Designing a minibinder against a HigB family toxin

A binder for this site has to cover exposed beta strands on which greasy and aromatic side chains lie close to charged and hydrogen-bonding ones. Burying the first kind is generally favorable, while taking water away from the second costs energy unless a new partner replaces it. The target is a HigB family toxin from a type II toxin-antitoxin system of Cyanophyceae, and the binder is a helical miniprotein of 66 residues. Every structure and every verdict on binding here comes from computation, with no measurement behind it.

Target sequence: MHLISIRNLRIDTTQFPDVKKQIEDWYTTVKKADWQNLEDVRKIYRDAEAVGNFTVFNIKGNDYRLIVGIDYENQVVYYKYFLTHAEYDKDKWKNDPYF

Starting binder: QKSRWERFFERFLSQFPPEFLAAFRAGKRNGKSVREAAAPLLPLMSETDRAIVLEAVEDDEKELAQ

This is the structural model for those sequences.
């Protein structure tokens, strides 16, 4: 699948040096994937969850949440938010019109 | 024949107020590129959504150049 935007994801995660490898591994997995639905995603990322119109991944256990939109038909993943667990729980990201 | 990026934009813009998708479609009917059709919408978007649109435009242009 094609990721929009690895550039922005790398920028946003620069302040969290402990996740750099996991983010690059996630990106490598996404590039090679041809996921058709959430069940395909969960075969690799068992904790992945659909929340509204977004898909949420756990990064470094429960420390971070990676929030993306997935267009399965067009094979595009688009990065929306990378949040600490605490910021995720505040639910401010749910104010996104796409939610 | 629509590119996959043009189809992506139609789906992505469908989550915005209806005038966003209508303006994009009107631009495309007038022979505008995806970049030109999306440009008037950028000031009305969040920083996150502008970044998504601009990178998708760049990727569309790379695929068209092939």
């Amino acid at each position: 699948m094609h990721l929009i935007s690895i550039r922005n994801l790398r920028i946003d995660t620069t302040q969290f040096p402990d996740v750099k490898k996991q983010i690059e591994d996630w990106y490598t997995t996404v590039k090679k994937a041809d996921w058709q639905n959430l069940e395909d995603v969960r075969k690799i990322y068992r904790d992945a969850e659909a929340v509204g119109n977004f898909t949420v991944f756990n990064i470094k256990g429960n420390d971070y949440r990676l929030i993306v939109g997935i267009d399965y038909e067009n094979q595009v993943v688009y990065y929306k938010y990378f949040l600490t667990h605490a910021e995720y729980d505040k639910d401010k990201w749910k104010n996104d019109p796409y939610f | 024949q629509k590119s996959r990026w043009e189809r992506f934009f139609e789906r992505f813009l469908s989550q915005f107020p209806p005038e966003f998708l209508a303006a994009f479609r009107a631009g495309k009917r007038n022979g505008k590129s995806v970049r030109e059709a999306a440009a008037p919408l950028l000031p009305l978007m969040s920083e996150t959504d502008r970044a998504i649109v601009l990178e998708a435009v760049e990727d569309d242009e790379k695929e068209l150049a092939q």

The starting model meets the target through helices 1 and 4. On helix 1, binder W5, F8 and F12 lie across a patch formed by target H2, I4, V76 and Y78, while binder R11 pairs with target D71 and E73. Helix 4 runs from binder T48 and D49, beside target K80, through I52 and E55 to D59, beside target H2. Each mutant carries one substitution in the binder and is compared with the running best, which at first is the starting design.

T48->I has a positive predicted effect. Threonine at this helix 4 position rests against target K80, and isoleucine does the same. Lysine has a long hydrocarbon stem beneath its charge, so a larger, wholly nonpolar neighbor probably suits it better. Farther along the helix, binder D59 stops packing against target H2 but keeps its hydrogen bond there. The mutant becomes the running best.

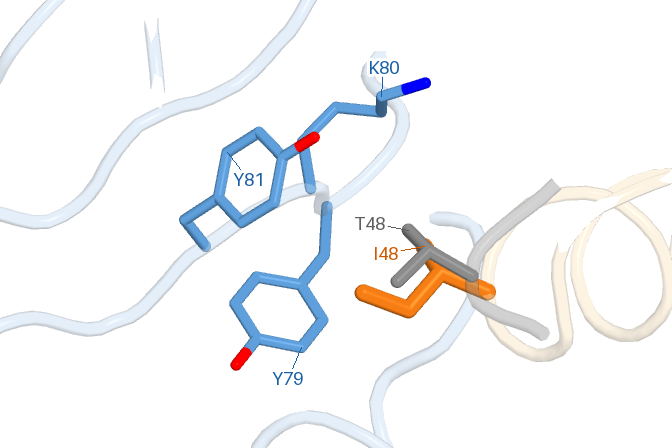
T48->I beside target Y79, K80 and Y81, with the old side chain in gray, the new one in orange and target residues in blue. These views use one predicted model apiece and draw its polar contacts as dashes; the description keeps to bonds found in a majority of the models.

R4->M makes the design less likely to bind, by the model. The arginine, on helix 1, donates hydrogen bonds to the backbone of target N74 and Q75. Methionine cannot do this and settles against target H2 and V76, while the hydrogen bond from binder D59 to target H2 disappears. The new nonpolar contact apparently does not repay the polar ones lost, and R4 stays.

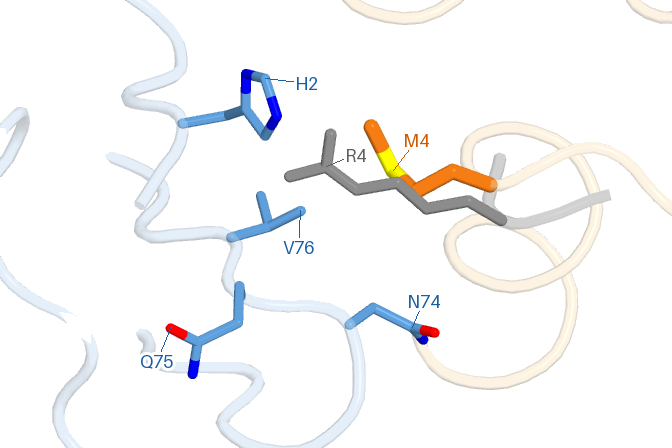
R4->M with target H2, N74, Q75 and V76.

R11->S leaves the prediction about where it was. Arginine here on helix 1 forms salt bridges with target D71 and E73, whereas serine offers only a hydrogen bond to D71. Exposed salt bridges often yield little net energy because water solvates the separate charges well, which may be why the trade is even. The running best keeps R11.

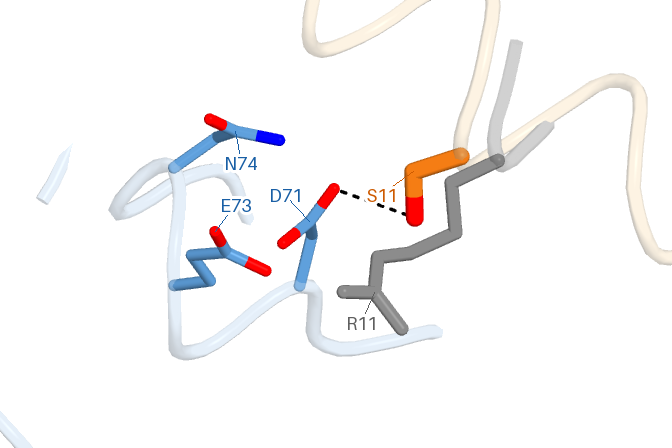
R11->S with target D71, E73 and N74.

For E55->L, the predicted effect is strongly negative. The glutamate on helix 4 lies against target I4 and S5 and forms a hydrogen bond with S5. With leucine, the model cannot place the binder reliably, so there are no new contacts to interpret. A likely cause is that leucine offers nothing to the polar partner of the old carboxylate. The substitution is dropped.

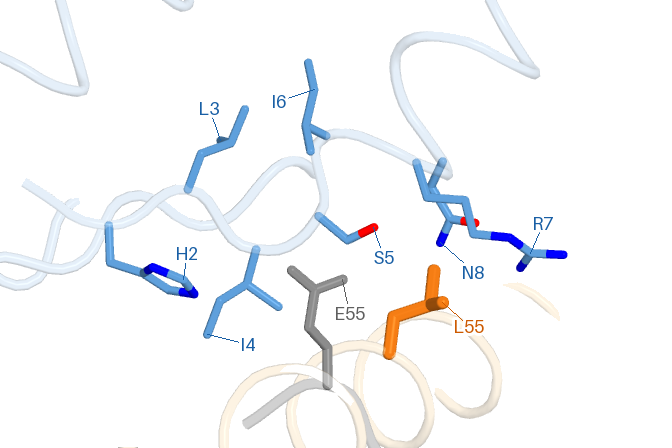
E55->L alongside the target stretch from H2 to N8.

With D59->L, the design is far more likely to bind, by the model. In the running best, this helix 4 aspartate only forms a hydrogen bond with target H2. Leucine gives that up and packs against both H2 and I4 of the target. Helix 1 adjusts too: binder F8 gains contact with target N74 and binder R11 leans on target E73, while binder W5 loses target I4. The gain plausibly comes from covering more nonpolar strand surface without having to strip water from a charge. The running best is now T48->I + D59->L.

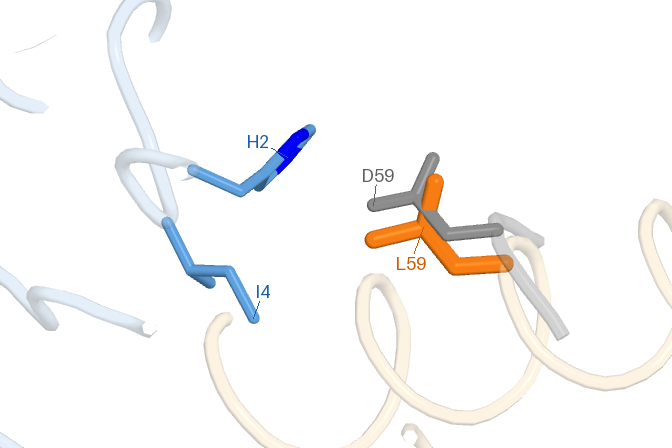
D59->L with target H2 and I4.

Q15->L is essentially neutral in the prediction. At the end of helix 1, the glutamine now forms a hydrogen bond with target Y78 and rests on target Y98. Leucine preserves only the Y98 contact. Either the hydrogen bond is worth little or the greasier side chain makes up for it. Q15 is retained.

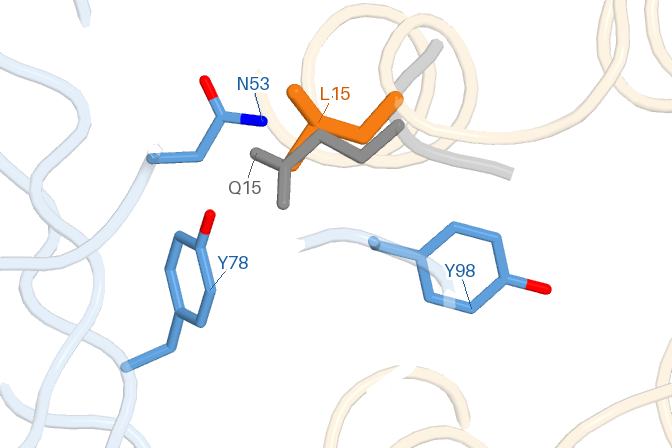
Q15->L with target N53, Y78 and Y98.

A56->L has a large negative predicted effect. The alanine on helix 4 only grazes target I4, which might look like room for a bigger hydrophobic group, yet the leucine mutant yields no trustworthy arrangement of the complex. The small side chain may be what lets the helix sit close to the strand, or against the rest of the binder. Alanine stays.

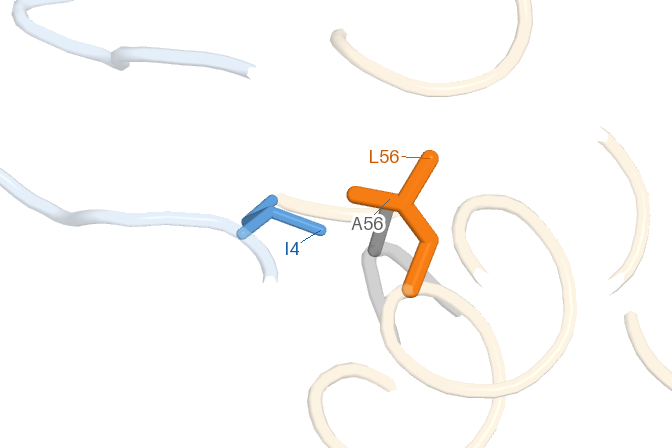
A56->L next to target I4.

By the model, F8->R is much less likely to bind. From helix 1, phenylalanine reaches target I4, D71, N74, V76 and Y78, in the middle of the site. Arginine still touches N74 and V76 and makes backbone-mediated hydrogen bonds with N74 and Y78, but the packing against I4, D71 and Y78 is gone. Binder R4 also loses its bonds to the target backbone. New contacts from binder W5 to target I4 and binder F16 to target P97 do not compensate. A charged group seems a poor replacement for a ring on this largely nonpolar patch, and the mutant is set aside.

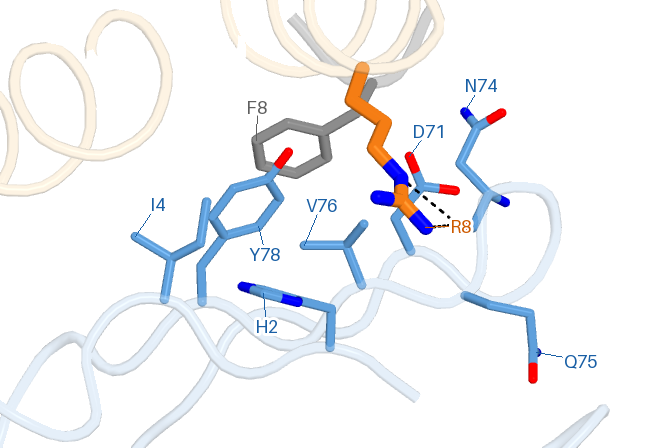
F8->R among target H2, I4, D71, N74, Q75, V76 and Y78.

The predicted effect of F8->D is also strongly negative, and the binder has no dependable position on the target. Aspartate is probably too short and polar to cover target I4, V76 and Y78 as the ring does, and it would bring a negative charge near target D71. F8 remains.

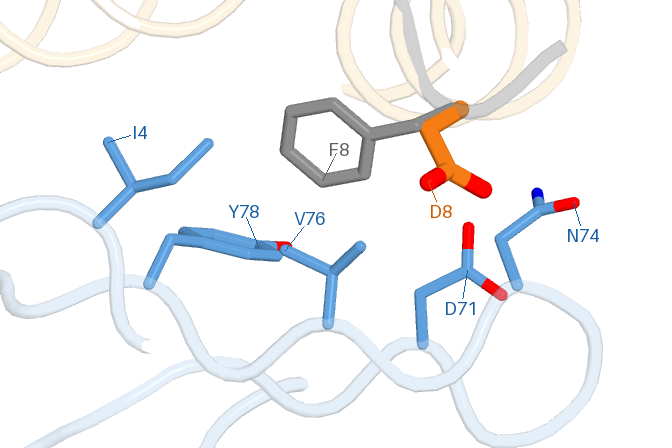
F8->D laid onto the earlier design's pose, with target I4, D71, N74, V76 and Y78.

F16->Y makes no appreciable difference to predicted binding. Either ring, in the loop after helix 1, lies against target Y98. The mutant loses the packing of binder F8 on target N74 and of binder R11 on target E73, along with the hydrogen bond from binder Q15 to target Y78, which suggests that these contacts carry little weight. It is not carried forward.

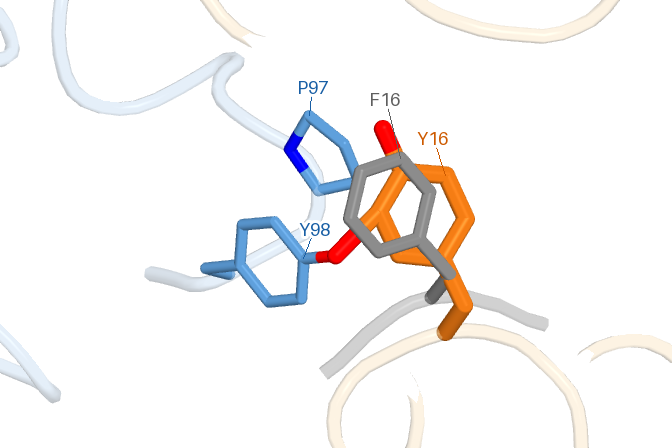
F16->Y with target P97 and Y98.

D49->E has a negative predicted effect. The helix 4 aspartate forms a salt bridge with target K80 while sitting near the like charge of target D96. Glutamate, longer by a methylene group, loses the bridge and remains near D96; binder R11 also stops packing on target E73. Keeping the charge appears insufficient when the extra length removes the attraction and leaves the repulsion. D49 is kept.

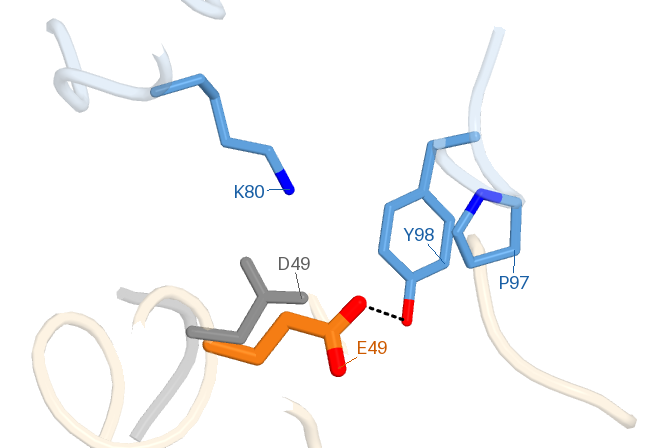
D49->E with target K80, P97 and Y98.

E55->N leaves the design far less likely to bind, by the model. Asparagine still lies against target I4 and S5, but although it is polar, it does not reproduce the hydrogen bond to S5. Binder F8 and R11 also lose their packing on target N74 and E73, respectively. The shorter, neutral amide presumably lacks the reach or accepting strength of the carboxylate. The running best is unchanged.

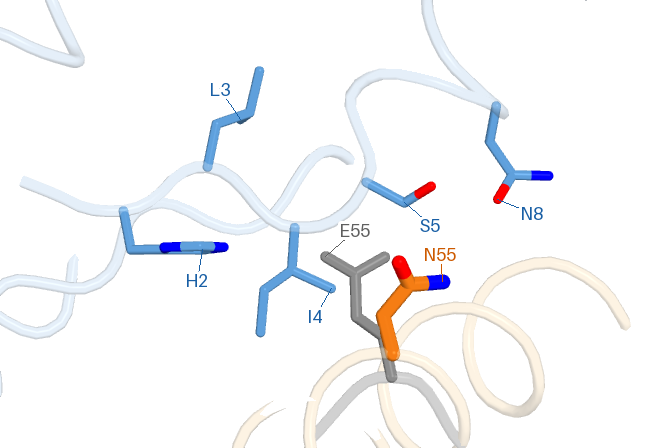
E55->N with target H2, L3, I4, S5 and N8.

For E55->S, the predicted effect is negative. Serine only brushes target I4 and S5 and makes no hydrogen bond there, and a new backbone hydrogen bond between binder F16 and target Y98 does not restore the balance. The penalty is milder than with leucine or asparagine, perhaps because a small residue leaves water room to reach target S5. Glutamate stays.

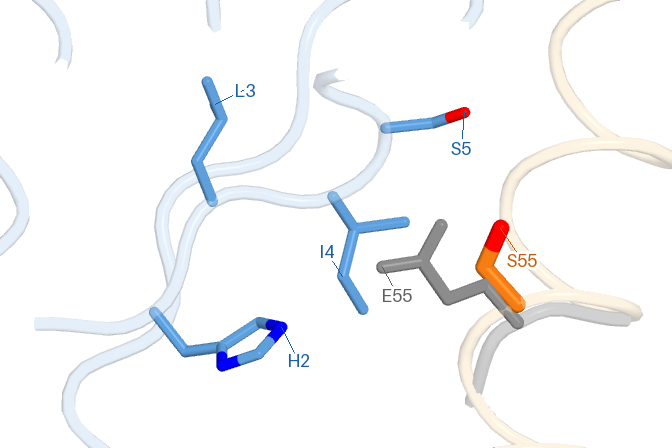
E55->S with target H2, L3, I4 and S5.

F8->Y sharply lowers the modelled likelihood of binding. Tyrosine touches the same target residues as phenylalanine, namely I4, D71, N74, V76 and Y78, so the contacts do not explain the drop. One possibility is that the added hydroxyl is crowded or buried without a partner. That would agree with the arginine and aspartate mutants, which also put polar atoms here, and like them this one is discarded.

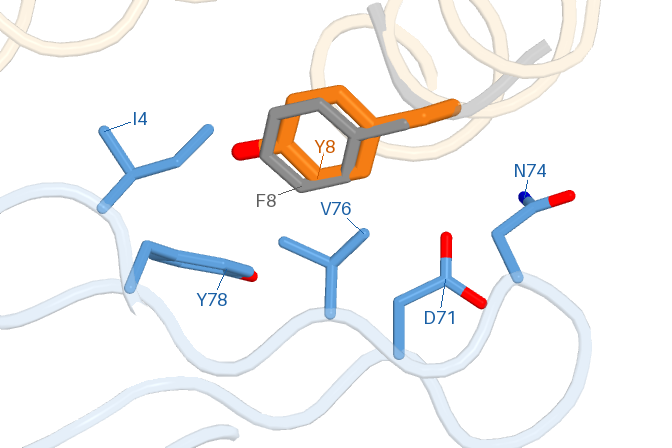
F8->Y among target I4, D71, N74, V76 and Y78.

With P17->R, the design is about as likely to bind as before, by the model. The loop proline touches target Y98, while arginine finds no lasting partner on the target. Meanwhile binder F12 picks up target Y98 and binder F16 picks up target P97, so neighbors may be making good the loss. The running best keeps its proline.

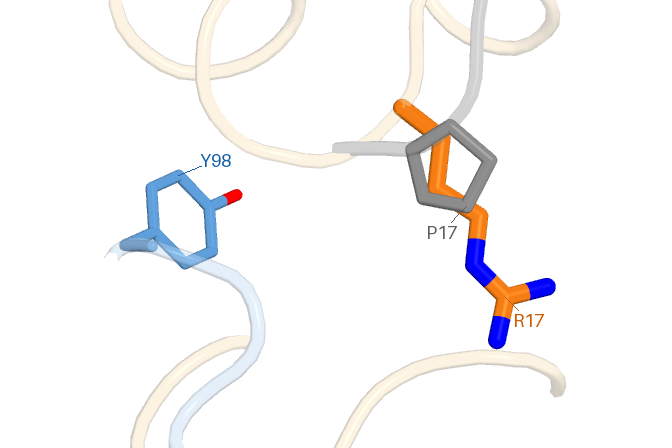
P17->R near target Y98.

E55->H has a strongly negative predicted effect and is not kept. Histidine packs against target I4 and S5, as glutamate does, but lacks the hydrogen bond to S5, and no other contact changes. Together with leucine, asparagine and serine, it suggests that filling this space is not enough and that the position needs a well-placed carboxylate.

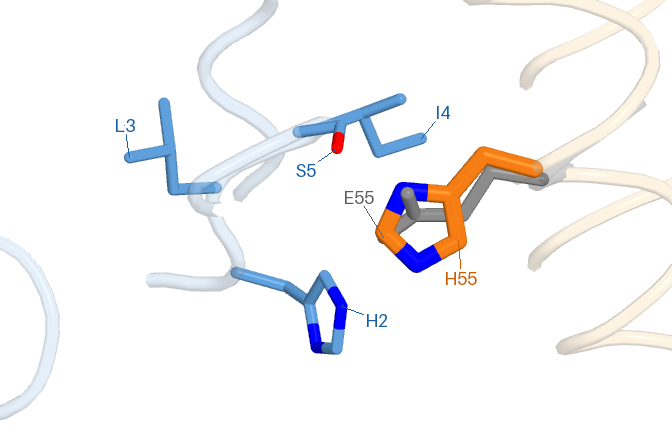
E55->H with target H2, L3, I4 and S5.

I48->D makes binding much less likely, by the model. In the running best, isoleucine packs against target Y79 and K80. Aspartate loses both, makes only glancing contact with target Y81 and forms no salt bridge with the nearby lysine. The packing of binder R11 on target E73 goes as well. Isoleucine, threonine and aspartate thus fare progressively worse as polarity rises, which points to a need for nonpolar bulk here. I48 stays.

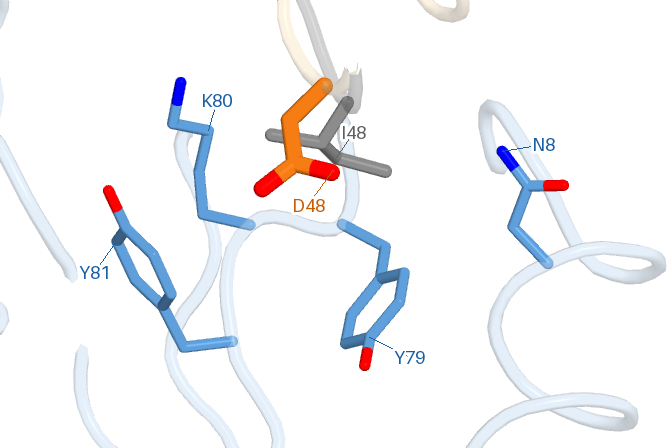
I48->D with target N8, Y79, K80 and Y81.

The predicted effect of V34->F is positive. This position is on helix 3, and neither valine nor phenylalanine makes a persistent contact with the target. The only interface change is that binder R11 no longer packs on target E73, which does not account for the gain. The larger ring might help the binder's own helices pack, but that is conjecture. The substitution is carried forward.

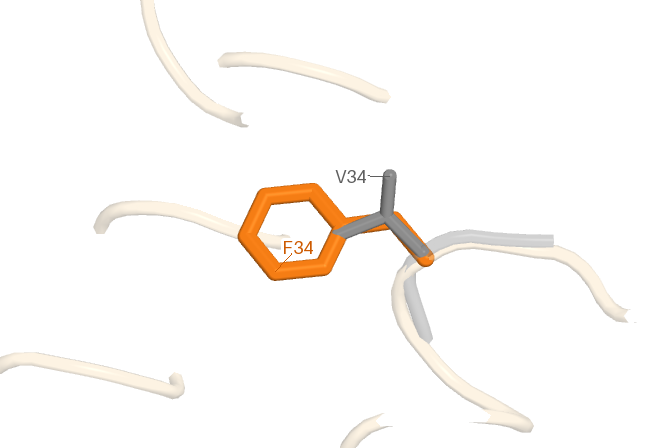
V34->F, with no target residue close enough to be drawn.

The best design overall is T48->I + D59->L + V34->F. By the model it is far more likely to bind than the starting design, and its interface is predicted with confidence.

Final binder: QKSRWERFFERFLSQFPPEFLAAFRAGKRNGKSFREAAAPLLPLMSEIDRAIVLEAVELDEKELAQ

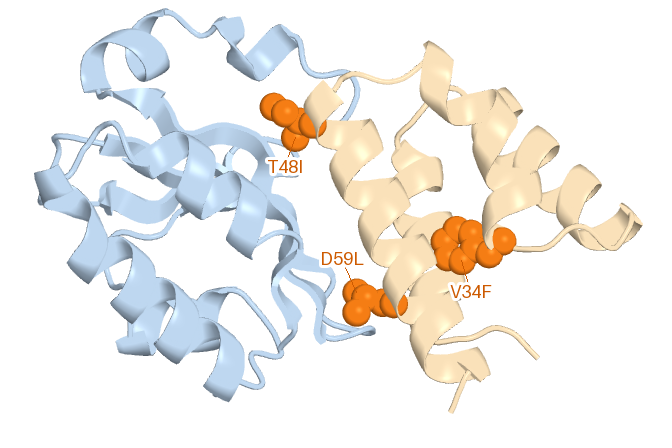
The whole final complex, with the target in pale blue, the binder in pale orange and the side chains that differ from the start as orange spheres.

The predictions favor a binder that lays nonpolar side chains over target H2, I4, V76 and Y78. Binder position 8 is central and wants phenylalanine, with even tyrosine heavily penalized. Binder W5, F12 and I52 share that surface, though no mutant tests them. Aliphatic residues are favored at both ends of the helix 4 contact, with leucine at 59 against target H2 and I4 and isoleucine at 48 against target K80. Away from the interface, phenylalanine at binder position 34 helps for reasons that remain unclear.

Around the nonpolar patch, the predictions favor polar side chains of particular reach: binder E55 for target S5, binder D49 for target K80, and binder R4 for the backbone of target N74 and Q75. Binder positions 11, 15, 16 and 17 each tolerate the one alternative tried. The changes to avoid, by the model, are polar or charged groups at 8, an acid at 48, extra length at 49, a bulky residue at 56, and giving up the hydrogen bonds at 4 or 55 for packing alone.